Biochemist: The target is the ribonuclease VapC from Clostridia: MKNSPKCYILDSYAVLCYLQNEPGAQEVEAILKEAQRGRAKIYITWVNLGEVYYRVWREYGKDEAAEIIELVQAWPVELLVADARLTLAAAAIKAQNRLAYADGFAIAAAELHKGLLVTGDPEIKKASRKLGFEIIWLE

The starting binder is a nanobody: EVQLVESGGGLVQAGGSLRLSCVASGITISGNAMAWYRQPPGNERDWVATIVNEWTNYADSVKGRFTVSRDNAKNTLYLQMNSLEPEDTATYYCWDFRNNIWGQGTLVTVSS

Predicted complex (target, then binder):
Amino acid sequence: MKNSPKCYILDSYAVLCYLQNEPGAQEVEAILKEAQRGRAKIYITWVNLGEVYYRVWREYGKDEAAEIIELVQAWPVELLVADARLTLAAAAIKAQNRLAYADGFAIAAAELHKGLLVTGDPEIKKASRKLGFEIIWLE
Amino acid sequence: EVQLVESGGGLVQAGGSLRLSCVASGITISGNAMAWYRQPPGNERDWVATIVNEWTNYADSVKGRFTVSRDNAKNTLYLQMNSLEPEDTATYYCWDFRNNIWGQGTLVTVSS
Repeated sequence: MKNSPKCYILDSYAVLCYLQNEPGAQEVEAILKEAQRGRAKIYITWVNLGEVYYRVWREYGKDEAAEIIELVQAWPVELLVADARLTLAAAAIKAQNRLAYADGFAIAAAELHKGLLVTGDPEIKKASRKLGFEIIWLE
Repeated sequence: EVQLVESGGGLVQAGGSLRLSCVASGITISGNAMAWYRQPPGNERDWVATIVNEWTNYADSVKGRFTVSRDNAKNTLYLQMNSLEPEDTATYYCWDFRNNIWGQGTLVTVSS
């Protein structure tokens, strides 16, 4: 009996990989299509989307960054607000590991939602063995 | 050599339609995030529309009137512009996010 769809978290690596059509982009496309069909649930934290924003701004410009954020909001994804529960979970991960704070938010979201973290970030892959969350490796 | 070349611009009366093309050579645009921008005379470049595979988004000023699409077999991006207004007068550029490449532009003039 099939009761619930798979749950995925996209970090900034996954979003940029898809937007830039880098290796692993096809895996992200497949996940987005499954979510569009109601077969998967996808989360992105606003902190990780904020990282997409400033990376696109630095590389291409502010206007390009703003429109990319608008595009992602139209995807079949749920954008998670950094409430107290998510923020303190992310901070606990940051306190105990040498990770970027935004990586802590992606990991915390994966743990709280019991989801698969979609990434190609080697530091997150390293952390997955230690912390027990599962990843979908992009490459 | 890598190029994006826009075409299809011209003079059109208000209320009319035009279809712009952006042909890519030296790169494959299938799967890339691609966008249309426009630069009205004497003004800054404004975003118009973006496409990534089946996902599209539009500036509020063109929503419902313009449609972005692509034909991967022809390595071509399109912009269908309907119900044109004099305020749509601009040079229209295509942009490839992955490679950060711009075309040279095609001029659209909408007369009242």

Where do they meet?

Structural biologist: On a largely helical surface of the target. Binder W55 in CDR2 lies against target Y18, L32, Q36, W75 and P76. In CDR3, binder F97 nestles among target L19, Q20, V56, Y60 and I68, and binder R98 reaches target E22. Numbering is sequential along each chain, not by an antibody scheme. All structures and binding effects here are computed rather than measured. Each mutant is compared with the reference, the best design so far.

Biochemist: What do T50Y and W55F do together?

Structural biologist: They are predicted to weaken binding. Binder position 50 loses its hydrogen bond to target E67, and position 55 loses its bond to target Y18, which phenylalanine cannot supply without an indole NH. The pose shifts and binder Y37 bonds to target E67 instead, apparently without compensating. Neither mutation can be blamed alone.

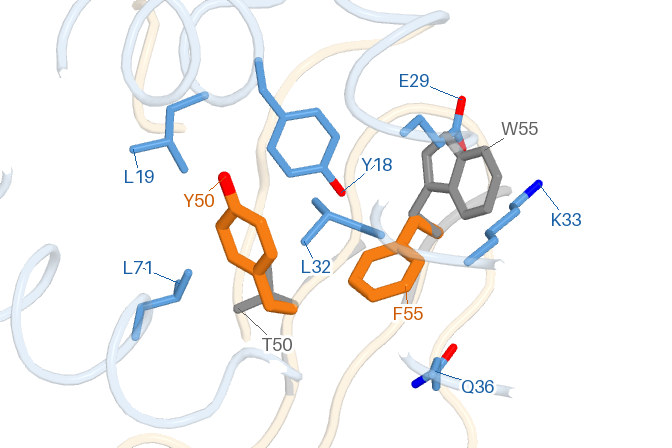
T50Y and W55F near target Y18, E29 and L71, with the old binder laid onto the new pose, old side chains gray, new ones orange and target residues blue. The close-ups each come from a single predicted structure, whose polar contacts are dashed; the text follows the consensus of the predictions, so the two can differ.

Biochemist: What about F97P in CDR3?

Structural biologist: Predicted affinity falls sharply, and no reliable pose emerges. Binder F97 fills a mostly hydrophobic pocket and hydrogen-bonds to target Y60 through its backbone. Proline probably underfills that pocket and constrains the loop.

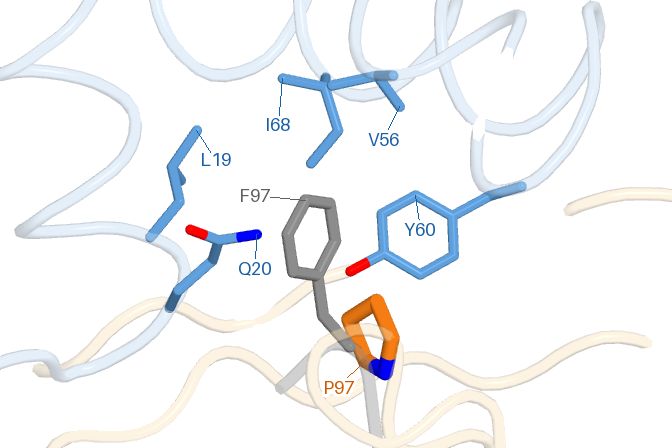
F97P laid onto the earlier pose, among target L19, Q20, V56, Y60 and I68.

Biochemist: T50R puts a positive charge near target E67. What follows?

Structural biologist: Predicted affinity is much lower, with the binder's placement uncertain. The original threonine hydrogen-bonds to target E67 and touches L71. Arginine may be too long for that space, despite the complementary charge.

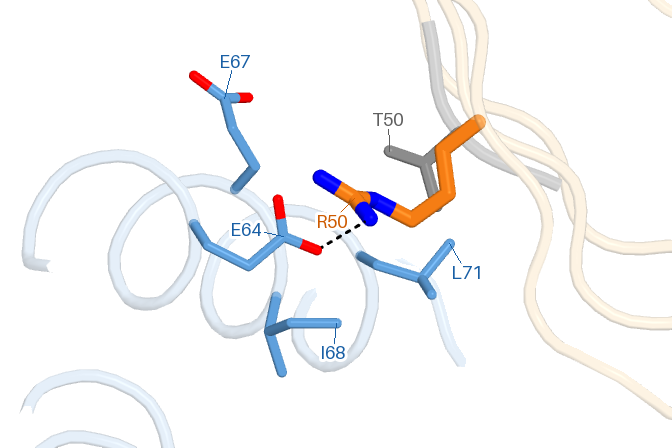
T50R beside target E64, E67, I68 and L71.

Biochemist: How does G31P in CDR1 fare?

Structural biologist: Predicted affinity falls. Glycine only grazes target Y18 and N21, whereas proline rests against N21. Binder S30 and R98 both lose hydrogen bonds to that residue, suggesting that the ring disturbs a polar network.

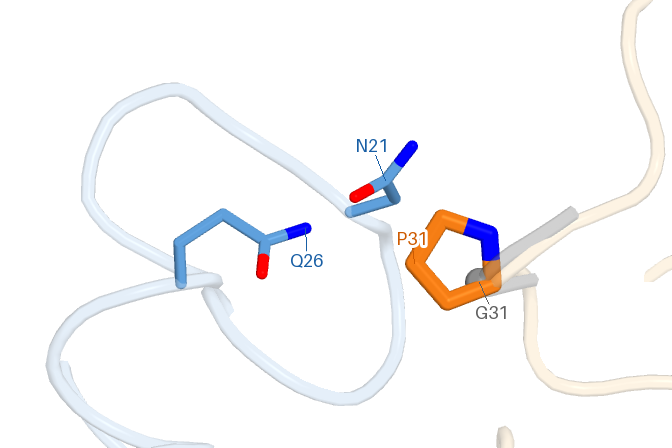
G31P near target N21 and Q26.

Biochemist: And W55T?

Structural biologist: It is predicted to weaken binding greatly, leaving no dependable pose. Threonine presumably cannot span the surface from target Y18 to W75 and P76 as the broad indole does.

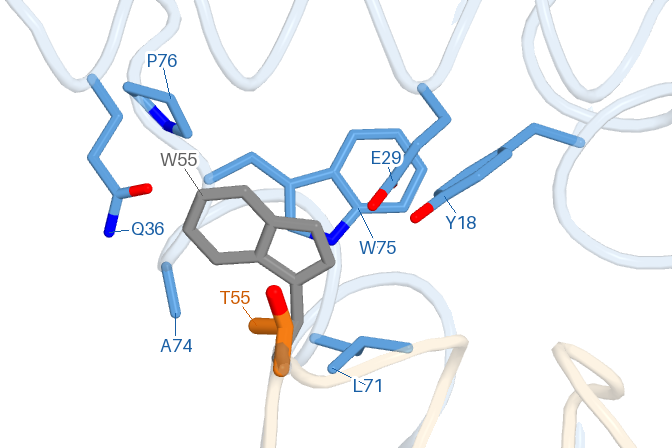
W55T laid onto the earlier pose, near target Y18, Q36, W75 and P76.

Biochemist: What if N57L is combined with F97G?

Structural biologist: Predicted affinity falls steeply, and the complex has no clear arrangement. Binder N57 in CDR2 normally touches target L71. Emptying the pocket around binder F97 is a plausible cause, but the pair does not isolate it.

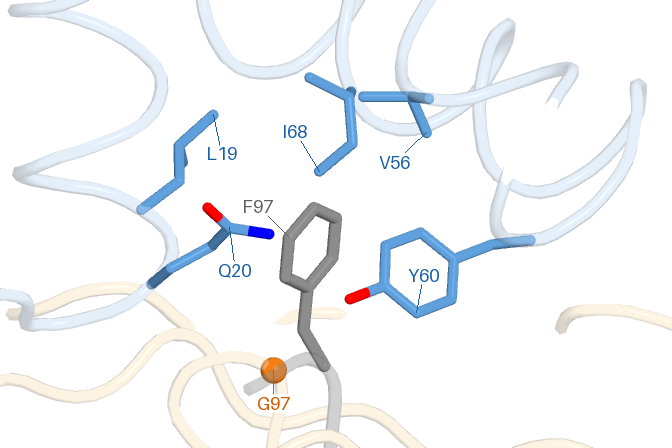
F97G among target L19, Q20, V56, Y60 and I68.

Biochemist: What does N57F do alone?

Structural biologist: This mutant has much lower predicted affinity. Position 57 trades target L71 for W75, while hydrogen bonds from binder N32 to target N21 and from binder T50 to target E67 disappear. Accommodating the ring seems to unsettle other parts of the interface.

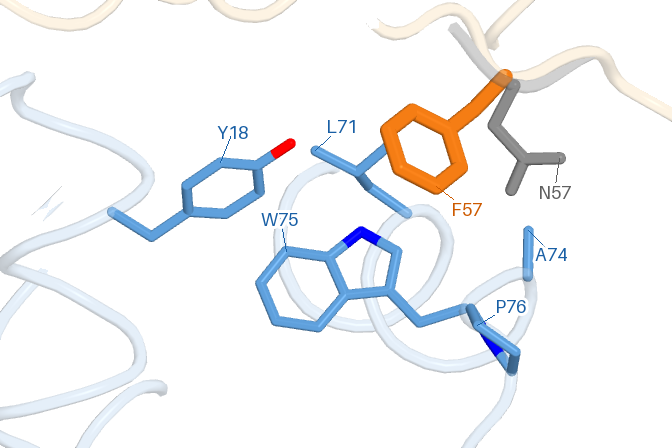
N57F near target L71 and W75, with the old binder laid onto the new pose.

Biochemist: And F97S?

Structural biologist: It is predicted to weaken binding severely, with no trustworthy pose. Small, polar serine is probably a poor partner for target L19, V56 and I68. It keeps the backbone NH that proline lacks, which points to the lost ring as their shared problem.

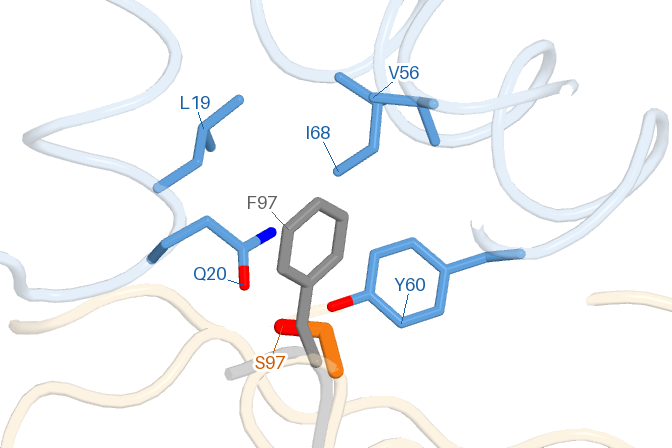
F97S among target L19, Q20, V56, Y60 and I68.

Biochemist: Next door, what happens with R98I?

Structural biologist: Predicted affinity falls a long way, and the pose is unresolved. Arginine forms a salt bridge with target E22 and hydrogen-bonds to the backbone of target Q20 and N21. An isoleucine side chain can do neither.

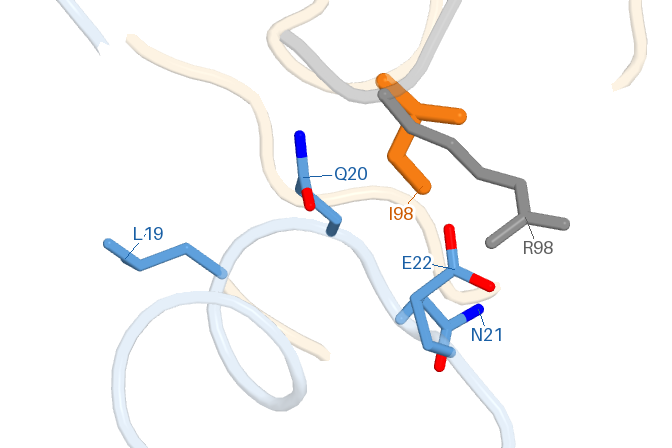
R98I beside target L19, Q20, N21 and E22.

Biochemist: How about R98Y?

Structural biologist: Again predicted affinity is far lower, without a settled pose. Tyrosine can hydrogen-bond, but this site probably needs arginine's charge and multiple donors.

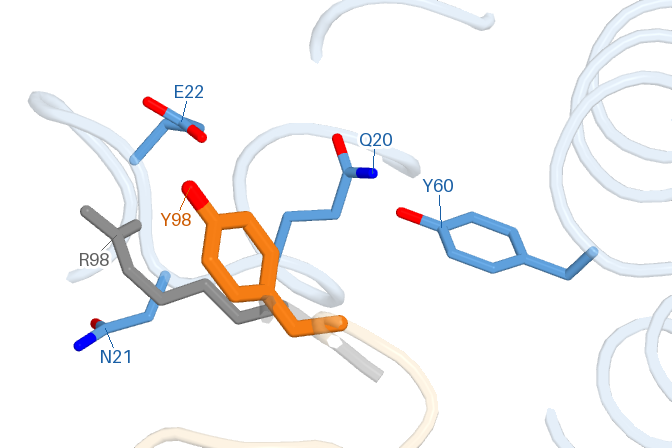
R98Y beside target Q20, N21, E22 and Y60.

Biochemist: What comes of G31A with N57H?

Structural biologist: The pair is predicted to weaken binding substantially. Alanine meets target N21, and histidine adds target E70 to the contact with L71. However, binder S30 loses its backbone bond to target N21, and binder T50 no longer packs against target E67. These modest changes do not fully explain so large an effect.

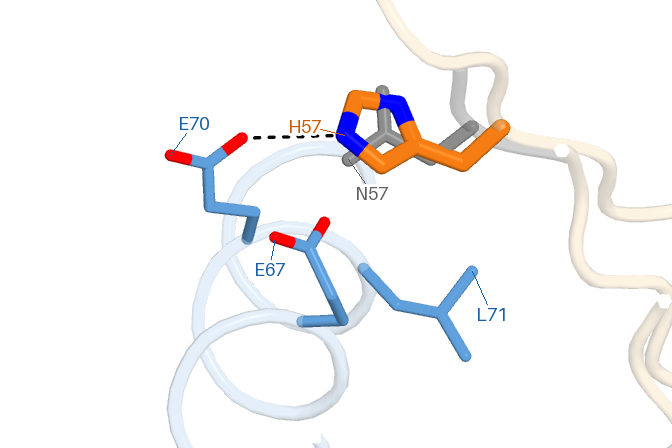
N57H near target E67, E70 and L71.

Biochemist: And A33L with N53Y?

Structural biologist: Predicted affinity rises, and this mutant becomes the reference. In CDR1, alanine scarcely reaches target L19, whereas leucine contacts target I68, plausibly extending the hydrophobic interface. In CDR2, tyrosine lies against target Y18 and E29 but gives up asparagine's hydrogen bonds to them. Binder T50 also loses its contacts with target E67. This comparison cannot divide the credit between the mutations.

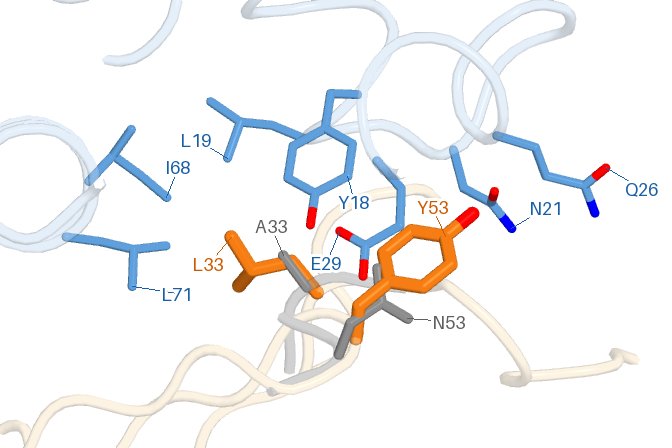
A33L and N53Y with target Y18, L19, E29 and I68.

Biochemist: From there, what does Y53H do?

Structural biologist: Predicted affinity is essentially unchanged, so the reference keeps tyrosine. Histidine retains contact with target Y18 and E29 and adds a bond to the Y18 backbone. Binder E54 gains a salt bridge to target K33, but binder V52 leaves target Y18 for L71 and binder R98 loses some packing. Gains and losses may cancel.

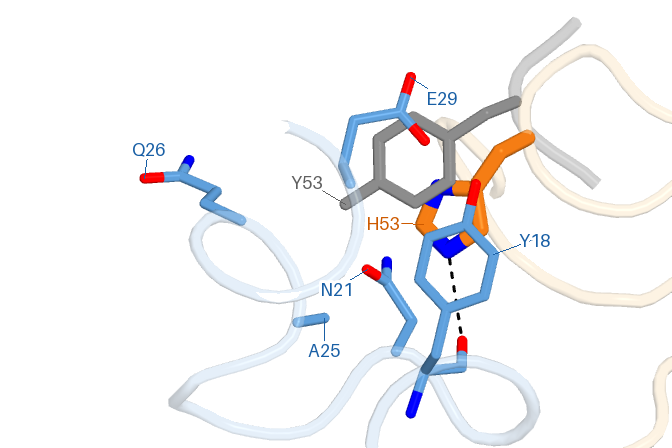
Y53H near target Y18, N21 and E29.

Biochemist: What about F97Y?

Structural biologist: Predicted affinity stays about level, and phenylalanine is retained. Tyrosine touches the same pocket residues and keeps the backbone bond to target Y60. Set against proline and serine, this suggests that the aromatic ring is what matters.

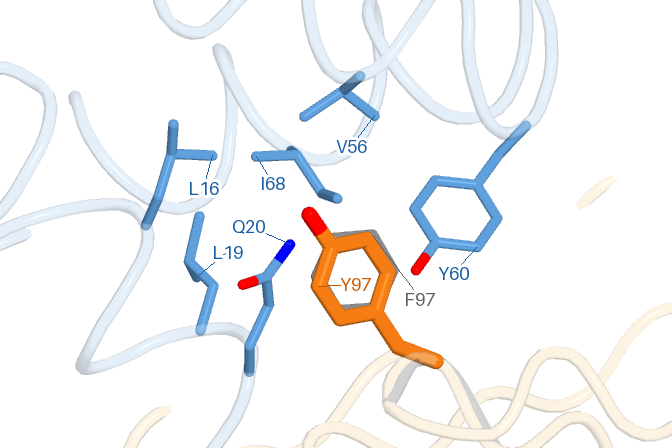
F97Y among target L19, Q20, V56, Y60 and I68.

Biochemist: How do E54W and W55I fare together?

Structural biologist: Predicted affinity falls heavily, and the binder cannot be placed reliably. Replacing binder E54 removes a negative charge near target E29, but isoleucine removes the indole at position 55, which in this reference hydrogen-bonds to target Y18 and E29. W55T makes that loss the likelier cause, though E54W is not seen alone.

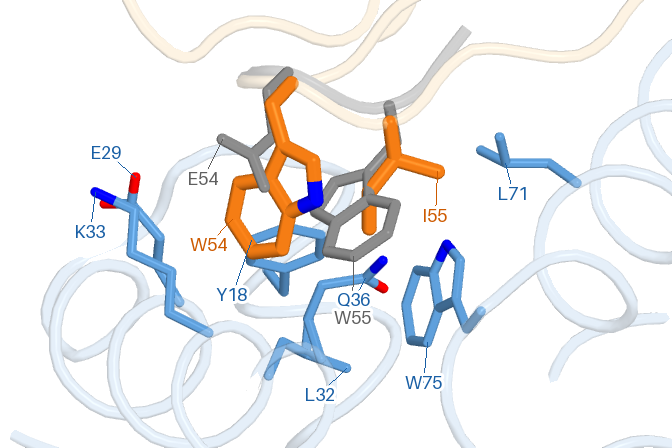
E54W and W55I near target Y18, E29, K33 and W75.

Biochemist: What does R98I do in the current reference?

Structural biologist: Here too it is predicted to weaken binding greatly, with no convincing pose. The mutations at 33 and 53 apparently cannot make up for arginine's links to target E22 and the neighboring backbone.

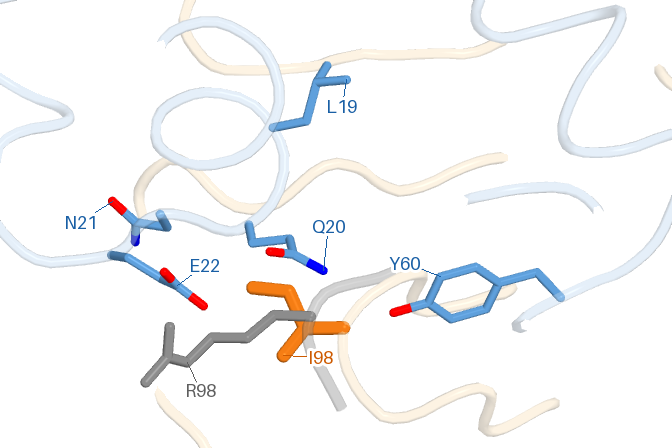
R98I with target Q20, N21, E22 and Y60.

Biochemist: And V52L in CDR2?

Structural biologist: It is predicted to strengthen binding and joins the reference. Valine contacts target Y18, while leucine also reaches target L19 and L71. The extra carbon probably fills hydrophobic space between them.

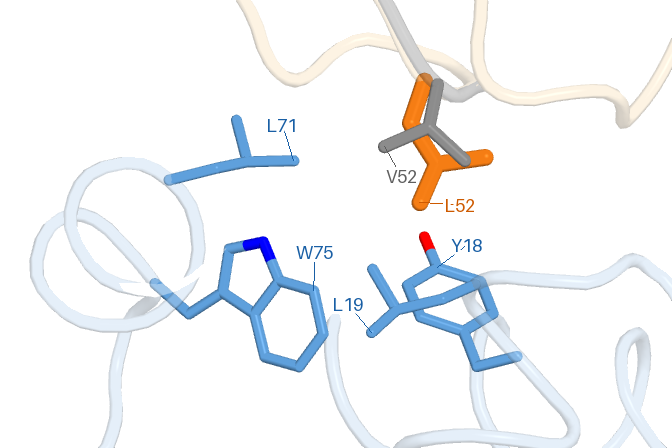
V52L among target Y18, L19, L71 and W75.

Biochemist: What happens with Y53N, back to the starting residue?

Structural biologist: Predicted affinity is higher, making this the reference. Asparagine replaces tyrosine's packing with hydrogen bonds to target Y18 and E29, which seem to suit this polar spot. That hints that A33L drives the earlier paired gain, although binder L52 now changes the context.

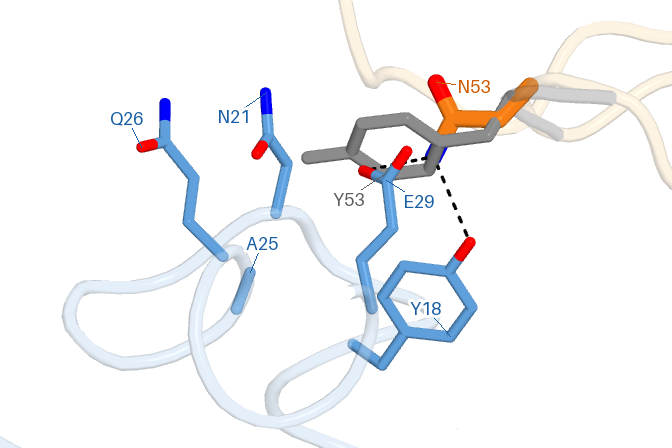
Y53N near target Y18, N21 and E29.

Biochemist: Which design is best overall?

Structural biologist: The one carrying A33L and V52L, whose predicted affinity is far higher than the start's and whose interface is modelled with confidence: EVQLVESGGGLVQAGGSLRLSCVASGITISGNLMAWYRQPPGNERDWVATILNEWTNYADSVKGRFTVSRDNAKNTLYLQMNSLEPEDTATYYCWDFRNNIWGQGTLVTVSS

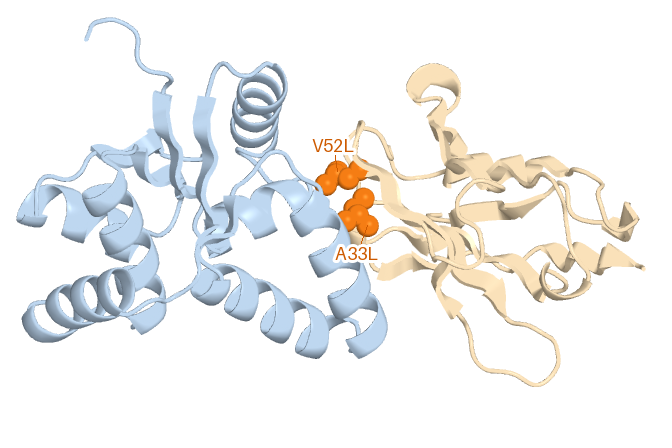
The final complex, with the target pale blue, the binder pale orange and the A33L and V52L side chains as orange spheres.

Biochemist: So what does this target want from a binder?

Structural biologist: The predictions favor three binder anchors: tryptophan at 55 across target Y18, W75 and P76, phenylalanine or tyrosine at 97 in the pocket by target Y60, and arginine at 98 facing target E22. Around them, they favor leucine at 52 and probably 33 for the target's hydrophobic L19, I68 and L71, with asparagine at 53 for hydrogen bonds.

They disfavor shrinking the aromatic anchors, replacing the arginine, or adding bulk at binder G31, T50 and N57, where a new contact can cost existing hydrogen bonds.